# A nanobody against an ASCH domain protein

The surface this nanobody covers, on an ASCH domain-containing protein from Hyphomicrobiales, combines a loop rich in proline and phenylalanine, a helical face and a polar strand edge. CDR1 and CDR2 meet the loop, the framework rests against the helical face, and CDR3 reaches across to the strand.

The target sequence: MDDLPKLALSIRQPWAWAILHAGKPVENRSWSTNLRGPICIHAAKGMTMAEYAETRQFVWSLGIKDIPAFDAIRRGGIIGVADLVDVVTHHPSPWFFGPYGFVLANPRAVPFISVKGALGLFDWRKNLEISPC

The starting nanobody: QGQLVESGGGLVQPGGSLRLSCADAGDISIISLMAWYRQAPGKERELVARITSGDSTYYADFVKGRFTISRDNAKSTLYLQMNSLKPEDTAMYYCARYDLVDGFISGTYWGQGTRVTVSA

The two are predicted to dock like this:
């Protein structure tokens, strides 16, 4: 926990899973940033069955069959880390939709940390629940 | 909401060419993320080619430089130029338009498809 990056990016499932486990090298955003370096991959809480089904069809169309089931996929917390190495407006990956692609390298899964997400690149430790003692 | 209508399919001999067209029959622009898919009998639908609003393209490995996706925004038309056709390219070909939200696909609109048959 203390060695994890300060900033996180909240990404809806199963797209966050795909970064860590299916070779998705780029995250699509309507906004750009000059920030670079290690970030946490936060799995957003929201996912409807319709959204899951759409994503599964897309993932299947790429020949990838091992997408987790709707009820098995972890949501609402940090699931991994990656390096934000570039922000591009063109990328050859089938995962790139644009208009901006956040190019991610060295994806690595980490133990789940339940935490609320936020917009943009956010300091996830500020969103940790404080347990009463 | 628009409807996508494909055309240009047909019967062609191996080595032949076809140009598929996809027009949006509704009031909506085709300046968006769009793709061509195909589905052969008894097989799952597979991605053929994709084009972003910024004209970045992707092609499935089986295309091997034989197909070209393009878009004419003035005519609201998506194209797939298919050259050097093989019997393995026999399938129903579908045009798709994606509804995007930051970081994910929220929906997909499909055409009815156009049939391509490549036979000796």
């Amino acid at each position: 926990m203390d060695d994890l990056p300060k900033l996180a990016l909240s990404i809806r499932q199963p797209w966050a899973w795909a970064i860590l486990h299916a070779g998705k090298p780029v995250e699509n955003r309507s906004w750009s940033t000059n920030l670079r370096g290690p970030i946490c991959i936060h799995a957003a809480k929201g996912m409807t069955m319709a959204e899951y089904a759409e994503t599964r069809q897309f993932v299947w169309s790429l020949g990838i069959k091992d997408i987790p089931a709707f009820d098995a996929i972890r949501r609402g917390g940090i699931i991994g880390v990656a390096d934000l190495v570039d922000v591009v407006t063109h990328h050859p990956s089938p995962w790139f939709f644009g208009p901006y692609g956040f190019v991610l390298a060295n994806p690595r899964a980490v133990p789940f940390i339940s935490v609320k997400g936020a917009l943009g690149l956010f300091d996830w430790r500020k969103n940790l629940e404080i347990s009463p003692c | 909401q628009g409807q996508l209508v494909e055309s240009g399919g047909g019967l062609v001999q191996p080595g032949g060419s076809l140009r598929l067209s996809c027009a949006d029959a509704g009031d909506i622009s085709i300046i968006s993320l769009m793709a061509w898919y195909r589905q052969a009998p008894g097989k799952e639908r597979e991605l053929v080619a994709r084009i972003t609003s910024g004209d970045s393209t992707y092609y499935a490995d089986f295309v091997k430089g034989r197909f070209t996706i393009s878009r004419d925004n003035a005519k609201s038309t998506l194209y797939l130029q298919m050259n050097s056709l093989k019997p393995e390219d026999t399938a129903m070909y579908y045009c798709a338009r994606y509804d995007l939200v930051d970081g994910f696909i929220s929906g997909t609109y499909w055409g009815q498809g156009t049939r391509v048959t490549v036979s000796a």

Numbering runs sequentially along each chain, not by an antibody scheme. Every structure and binding outcome here is computed rather than measured. Each candidate mutates the running best nanobody, and its mutations carry forward only if it wins.

## CDR3 and the proline-rich loop

The first candidate is Y98G/D102L. Binder Y98 grazes target F58, while D102 lies against target R29 and hydrogen-bonds to S30. Against the running best, the pair is predicted to lose heavily on binding. No reliable pose emerges. Leucine cannot make aspartate's side-chain hydrogen bonds and glycine may loosen CDR3, so either could be responsible.

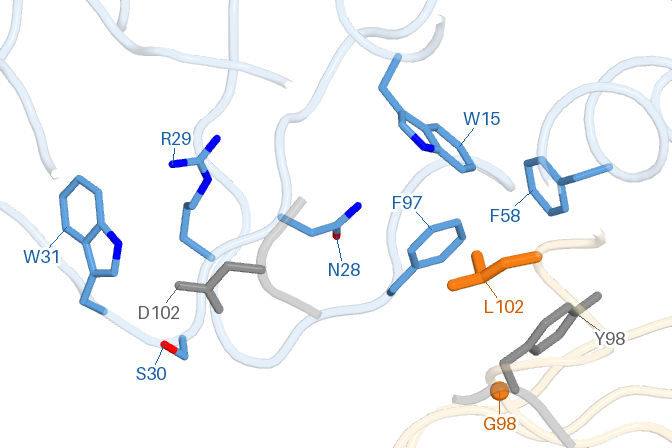
Y98G/D102L laid onto the earlier pose near target R29, S30 and F58, with old side chains gray, new ones orange and target residues blue. These views use one predicted model apiece and draw its polar contacts as dashes; the text follows the consensus of the predictions, so the two can differ.

Y58R replaces a CDR2 tyrosine that rests on target P94. With this mutation, predicted affinity drops sharply. The complex has no dependable pose, but a flexible, charged arginine is plausibly a poor substitute for a ring lying against proline.

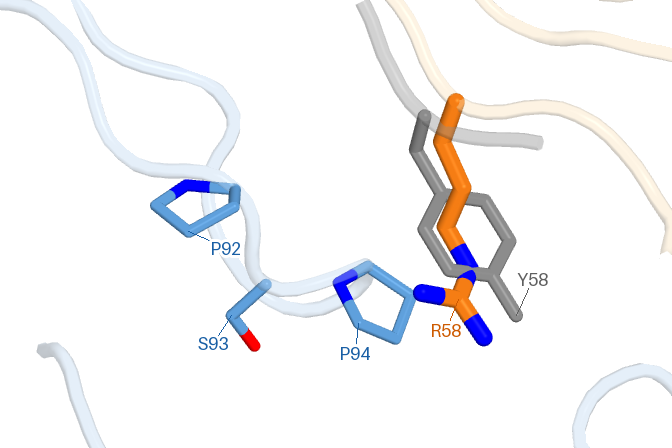
Y58R beside target P92, S93 and P94.

Y58H/G107L changes the same tyrosine, along with a CDR3 glycine that brushes target E54. The short version: much worse predicted binding. Placement is again uncertain. Histidine may cover the proline less well, or leucine may crowd CDR3; the pair cannot tell us which.

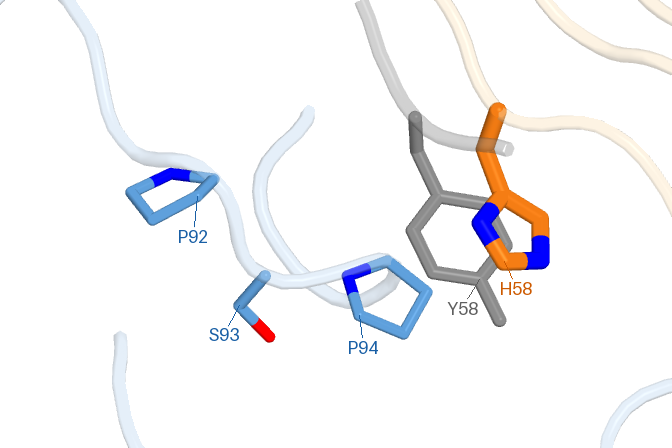
Y58H with target P92, S93 and P94.

## The helical face and the strand edge

T108H alters a CDR3 threonine that hydrogen-bonds to target E54. Against the running best, it is expected to lose by a wide margin. Histidine still bonds to E54 and also leans on it, but binder I105 comes away from target F58. The larger side chain may keep the polar contact at the expense of nearby hydrophobic packing.

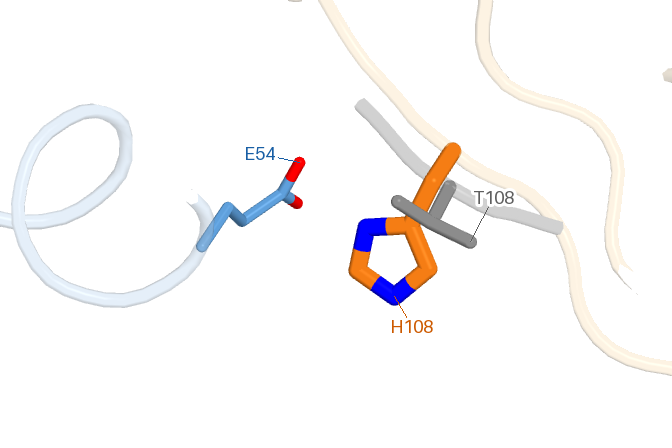
T108H next to target E54.

In T52F/G103L, the binder's threonine sits on target F96 and F97, and its glycine makes a backbone-to-backbone hydrogen bond with target N28. With both mutated, computed affinity falls steeply. There is no trustworthy pose to inspect, and added bulk at either site could be the cause.

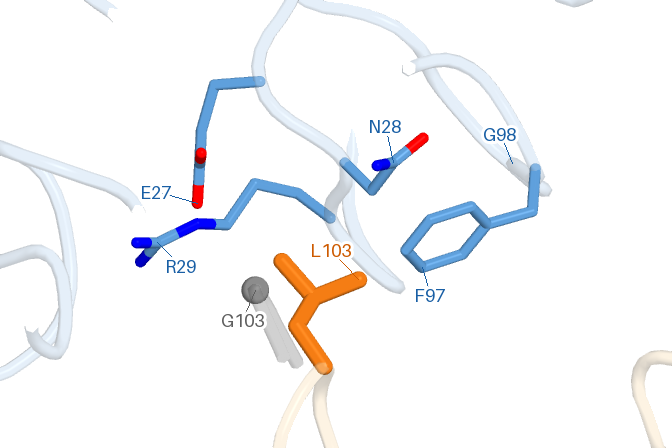
G103L among target E27, N28, R29 and F97.

T108D returns to the threonine that bonds to target E54. In short, expect far weaker binding. The nanobody finds no convincing placement, though repulsion between aspartate and E54 is a reasonable guess.

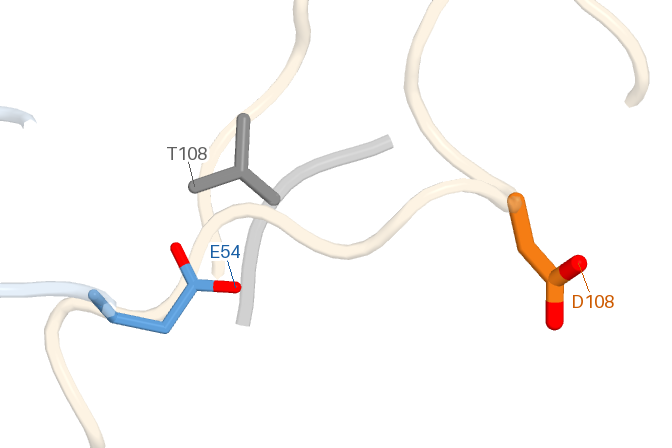
T108D laid onto the earlier pose beside target E54.

## The aromatic patch and its rim

L33H/Y98W changes a CDR1 leucine lying on target F97 and the tyrosine that skims target F58. Against the running best, the prediction is a heavy loss. H33 reaches both phenylalanines, but W98 holds no steady contact, and binder R50 loses its hydrogen bonds to the backbone of target S93 and F96. The new rings may displace that arginine.

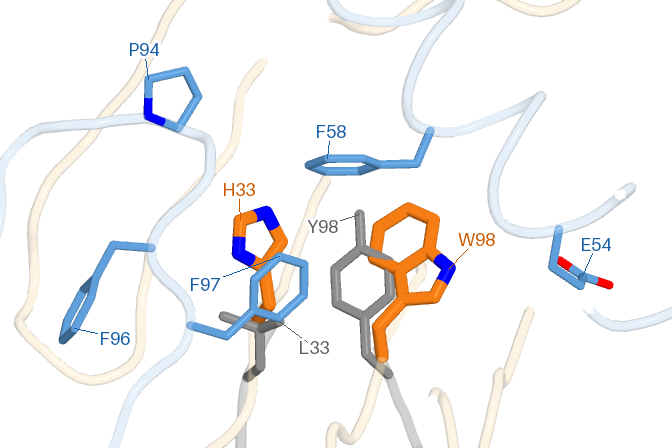
L33H/Y98W near target E54, F58, F96 and F97.

G54S/G107D replaces glycines that lightly touch target H90 and E54, respectively. Given these mutations, affinity is expected to decrease. S54 gains a hydrogen bond to the backbone of target T89, while D107 finds no lasting partner. An acid near E54, or lost glycine flexibility, may outweigh the new bond.

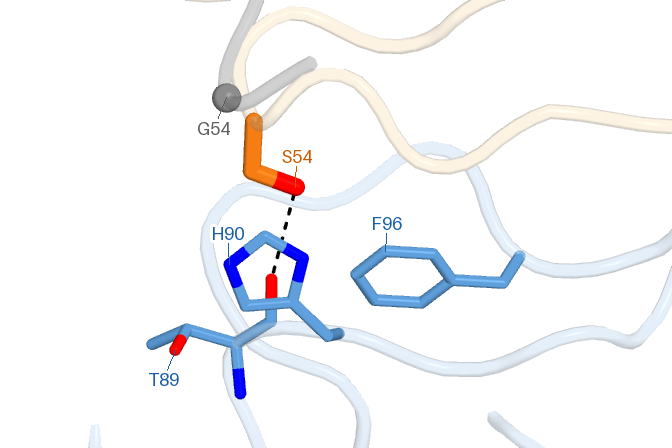
G54S with target T89, H90 and F96.

F104L/I105S alters the hydrophobic stretch of CDR3, where F104 contacts target R12, W15 and E51, and I105 nestles among target W15, F58 and F97. The short version: far poorer modelled binding. No pose is well defined. Shrinking both residues and making one polar probably strips cover from the target's aromatic rings.

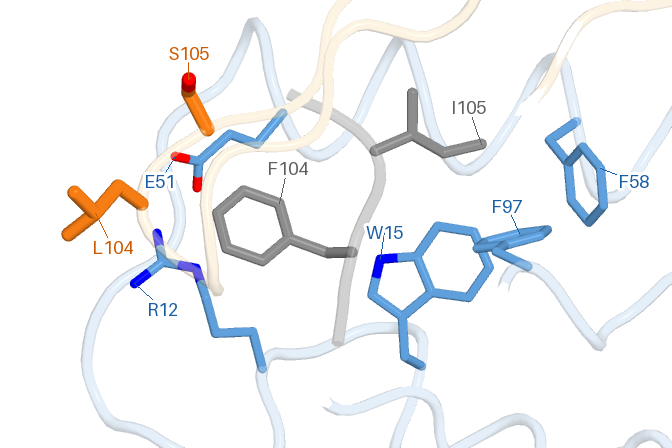
F104L/I105S laid onto the earlier pose among target R12, W15, E51, F58 and F97.

Next is S56L/L100S. Binder S56 bonds to the backbone of target H91 and touches F96, while L100 rests on target F97. Against the running best, this candidate is predicted to lose badly. L56 lies against H90 and F96 without the hydrogen bond, S100 drops out of contact, and binder R50 again lets go of target S93 and F96. Both mutations plausibly loosen the hold on this loop.

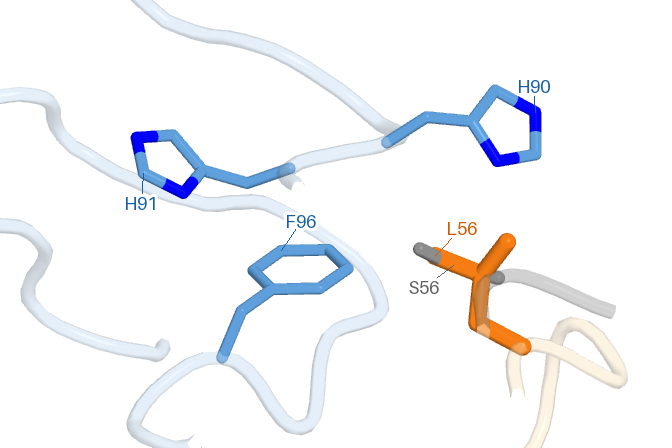
S56L beside target H90, H91 and F96.

## CDR3 at the strand edge

S56N/G103N changes that same serine on target H91 and F96, plus the glycine bonded to target N28. With these asparagines, predicted affinity decreases greatly. N56 bonds to target T89, H90 and H91, and N103 to target W15, E27 and N28. However, binder F104 leaves W15 and I105 leaves target F97. Polar groups must shed water to pair up, so the new bonds may not repay the lost packing.

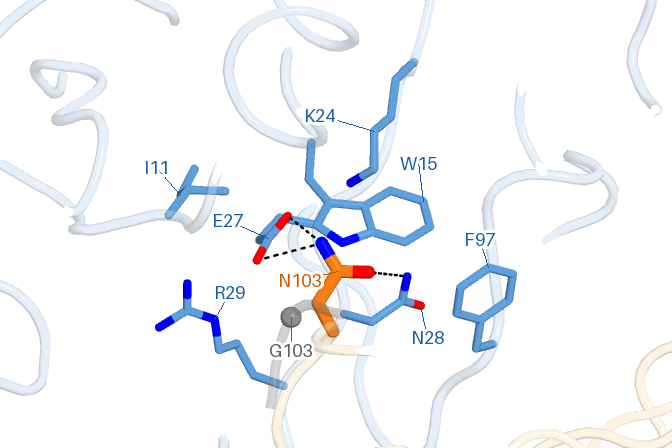
G103N among target W15, E27, N28 and R29.

G103V changes only the glycine bonded to the backbone of target N28. In brief, predicted binding improves, and this becomes the running best. Valine trades that bond for packing against N28 and R29. Binder Y58 gains contact with target P92, Y98 with target F58, and Y37 bonds to target S61, although binder R50 and D102 lose some contacts.

A compact, branched side chain seems to suit this edge. Leucine and asparagine each came with a second mutation, so neither gives a clean comparison.

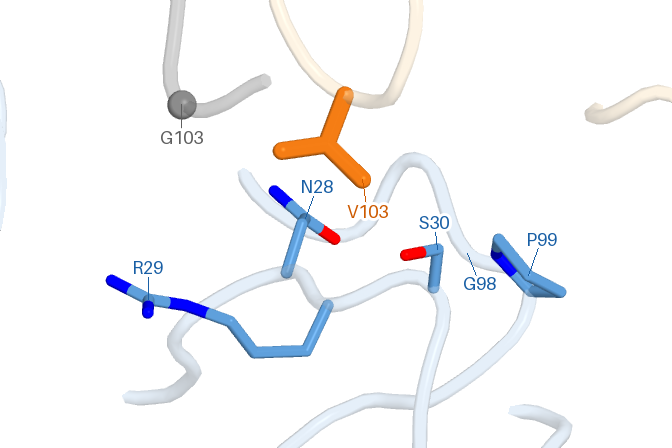
G103V near target N28, R29 and S30, with the old binder laid onto the new pose.

## CDR1 and CDR2 along the loop

Y58W enlarges the binder ring that now spans target P92, S93 and P94. Against the running best, it is computed to lose heavily. Tryptophan touches the same residues, and binder R50 adds a bond to the backbone of target H91, so the contacts do not explain the loss.

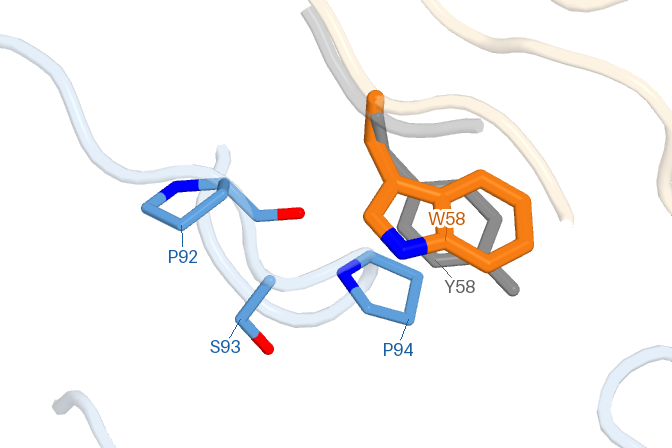
Y58W against target P92, S93 and P94.

L33P puts proline in place of the leucine on target F97. In that event, affinity is expected to fall a long way. P33 makes no steady contact, binder Y98 leaves target F58, and Y37 loses its bond to target S61. Binder L47 and R50 gain bonds to the backbone of target S61 and F96, respectively, apparently too little compensation in this background.

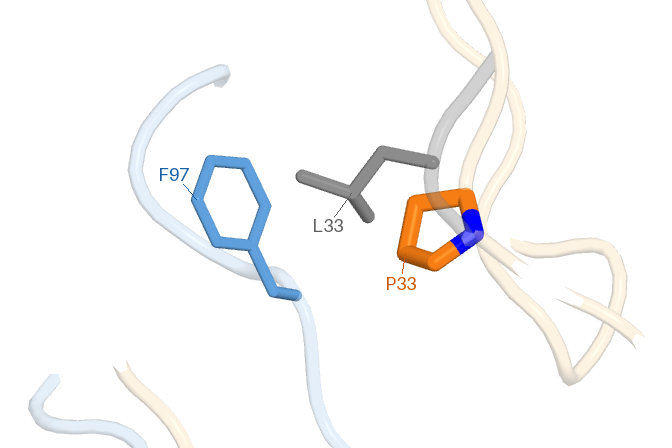
L33P beside target F97.

S56G removes the binder side chain that touches target H90 and F96 and bonds to the H91 backbone. The short version: much weaker predicted binding. Glycine keeps no stable contact, and binder Y58 slips off target P92. Serine probably helps seat CDR2, and the paired leucine and asparagine candidates are consistent with a need to stay small.

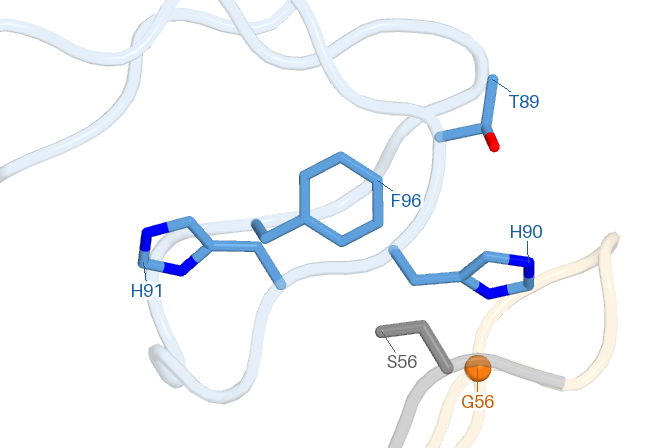
S56G near target H90, H91 and F96.

Y58V takes away the ring lying along target P92, S93 and P94. Against the running best, a large loss is predicted. Valine reaches both prolines but misses S93. With arginine, tryptophan and the paired histidine also faring poorly, the site appears to favor tyrosine's particular shape and polarity.

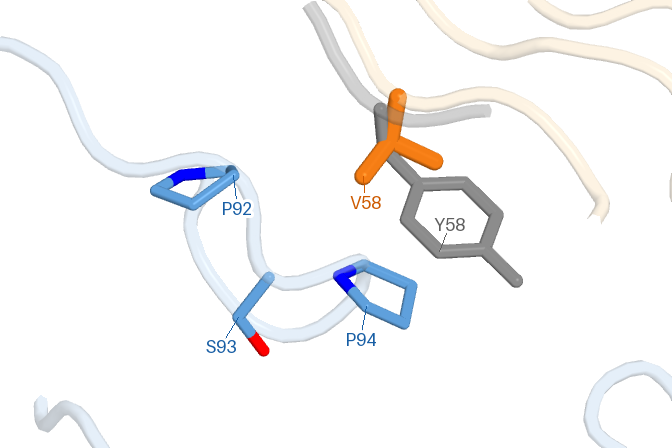
Y58V with target P92, S93 and P94.

## Around target R12, W15 and F97

D55G/F104Y changes a CDR2 aspartate that grazes target H90 and the CDR3 phenylalanine now resting on target R12. With this pair, predicted affinity increases, and both mutations join G103V in the running best. Y104 contacts R12 and W15 and hydrogen-bonds to the R12 backbone, while G55 still only brushes H90. Adding a hydroxyl while keeping the ring is an attractive explanation, but D55G may contribute too.

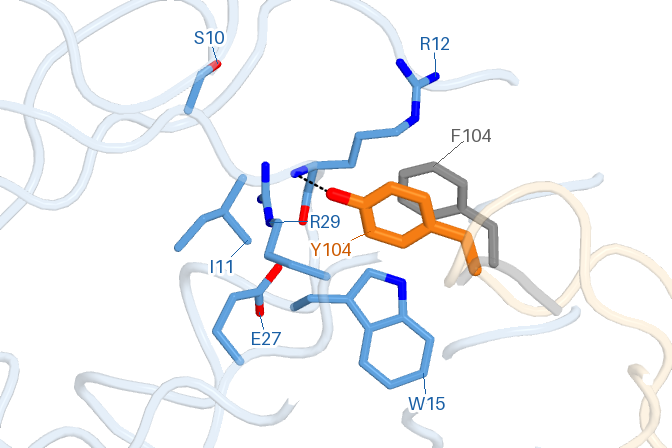
F104Y among target R12, W15, E27 and R29.

L33P/D99N mutates the leucine on target F97 together with a CDR3 aspartate that has no steady target contact. In short, binding is predicted to improve, and the pair is carried forward. P33 now rests on F97, while N99 still has no lasting target partner. Binder L47 bonds to the backbone of target S61 and touches L62, and R50 regains the backbone of target F96 while releasing H91.

Those new bonds also appear with L33P alone, so they cannot by themselves explain the reversal. Removing the charge at binder position 99 may let the loops settle differently, but D55G/F104Y is now present as well, so D99N cannot take sole credit.

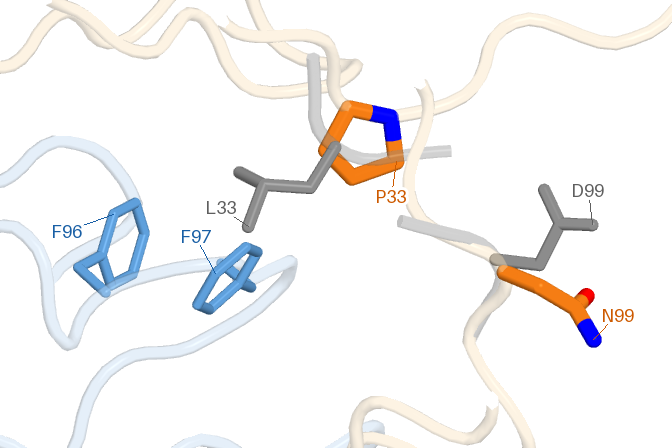
L33P/D99N near target F96 and F97.

## The interface as a whole

The best design carries L33P/D55G/D99N/G103V/F104Y. It is predicted to bind far better than the start, with a confidently modelled interface.

Its sequence: QGQLVESGGGLVQPGGSLRLSCADAGDISIISPMAWYRQAPGKERELVARITSGGSTYYADFVKGRFTISRDNAKSTLYLQMNSLKPEDTAMYYCARYNLVDVYISGTYWGQGTRVTVSA

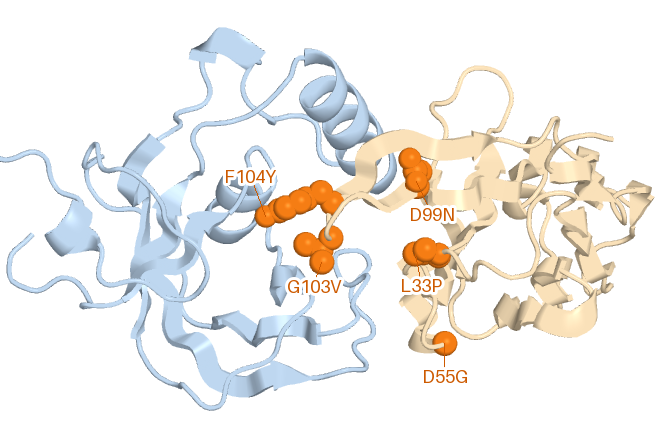
The final complex, with the target pale blue, the binder pale orange and side chains that differ from the start as orange spheres.

Along the target loop from H90 to F97, the predictions favor a precise CDR2 fit: tyrosine at 58 over the prolines, a small hydrogen-bonding serine at 56, and R50 and T52 left in place. In CDR3 they favor valine at 103 against the strand edge, an aromatic ring at 104 (tyrosine in the best design) by target R12 and W15, and hydrophobic L100 and I105 over the aromatic patch. Threonine suits binder position 108 opposite target E54, and the framework's E44 retains a salt bridge with target K65.

The predictions argue against acids near target E54, against replacing binder Y58 or S56, and against trading hydrophobic packing for extra hydrogen bonds. Proline at binder position 33 is favored only in the later background, where it keeps contact with target F97, so it should not be borrowed on its own.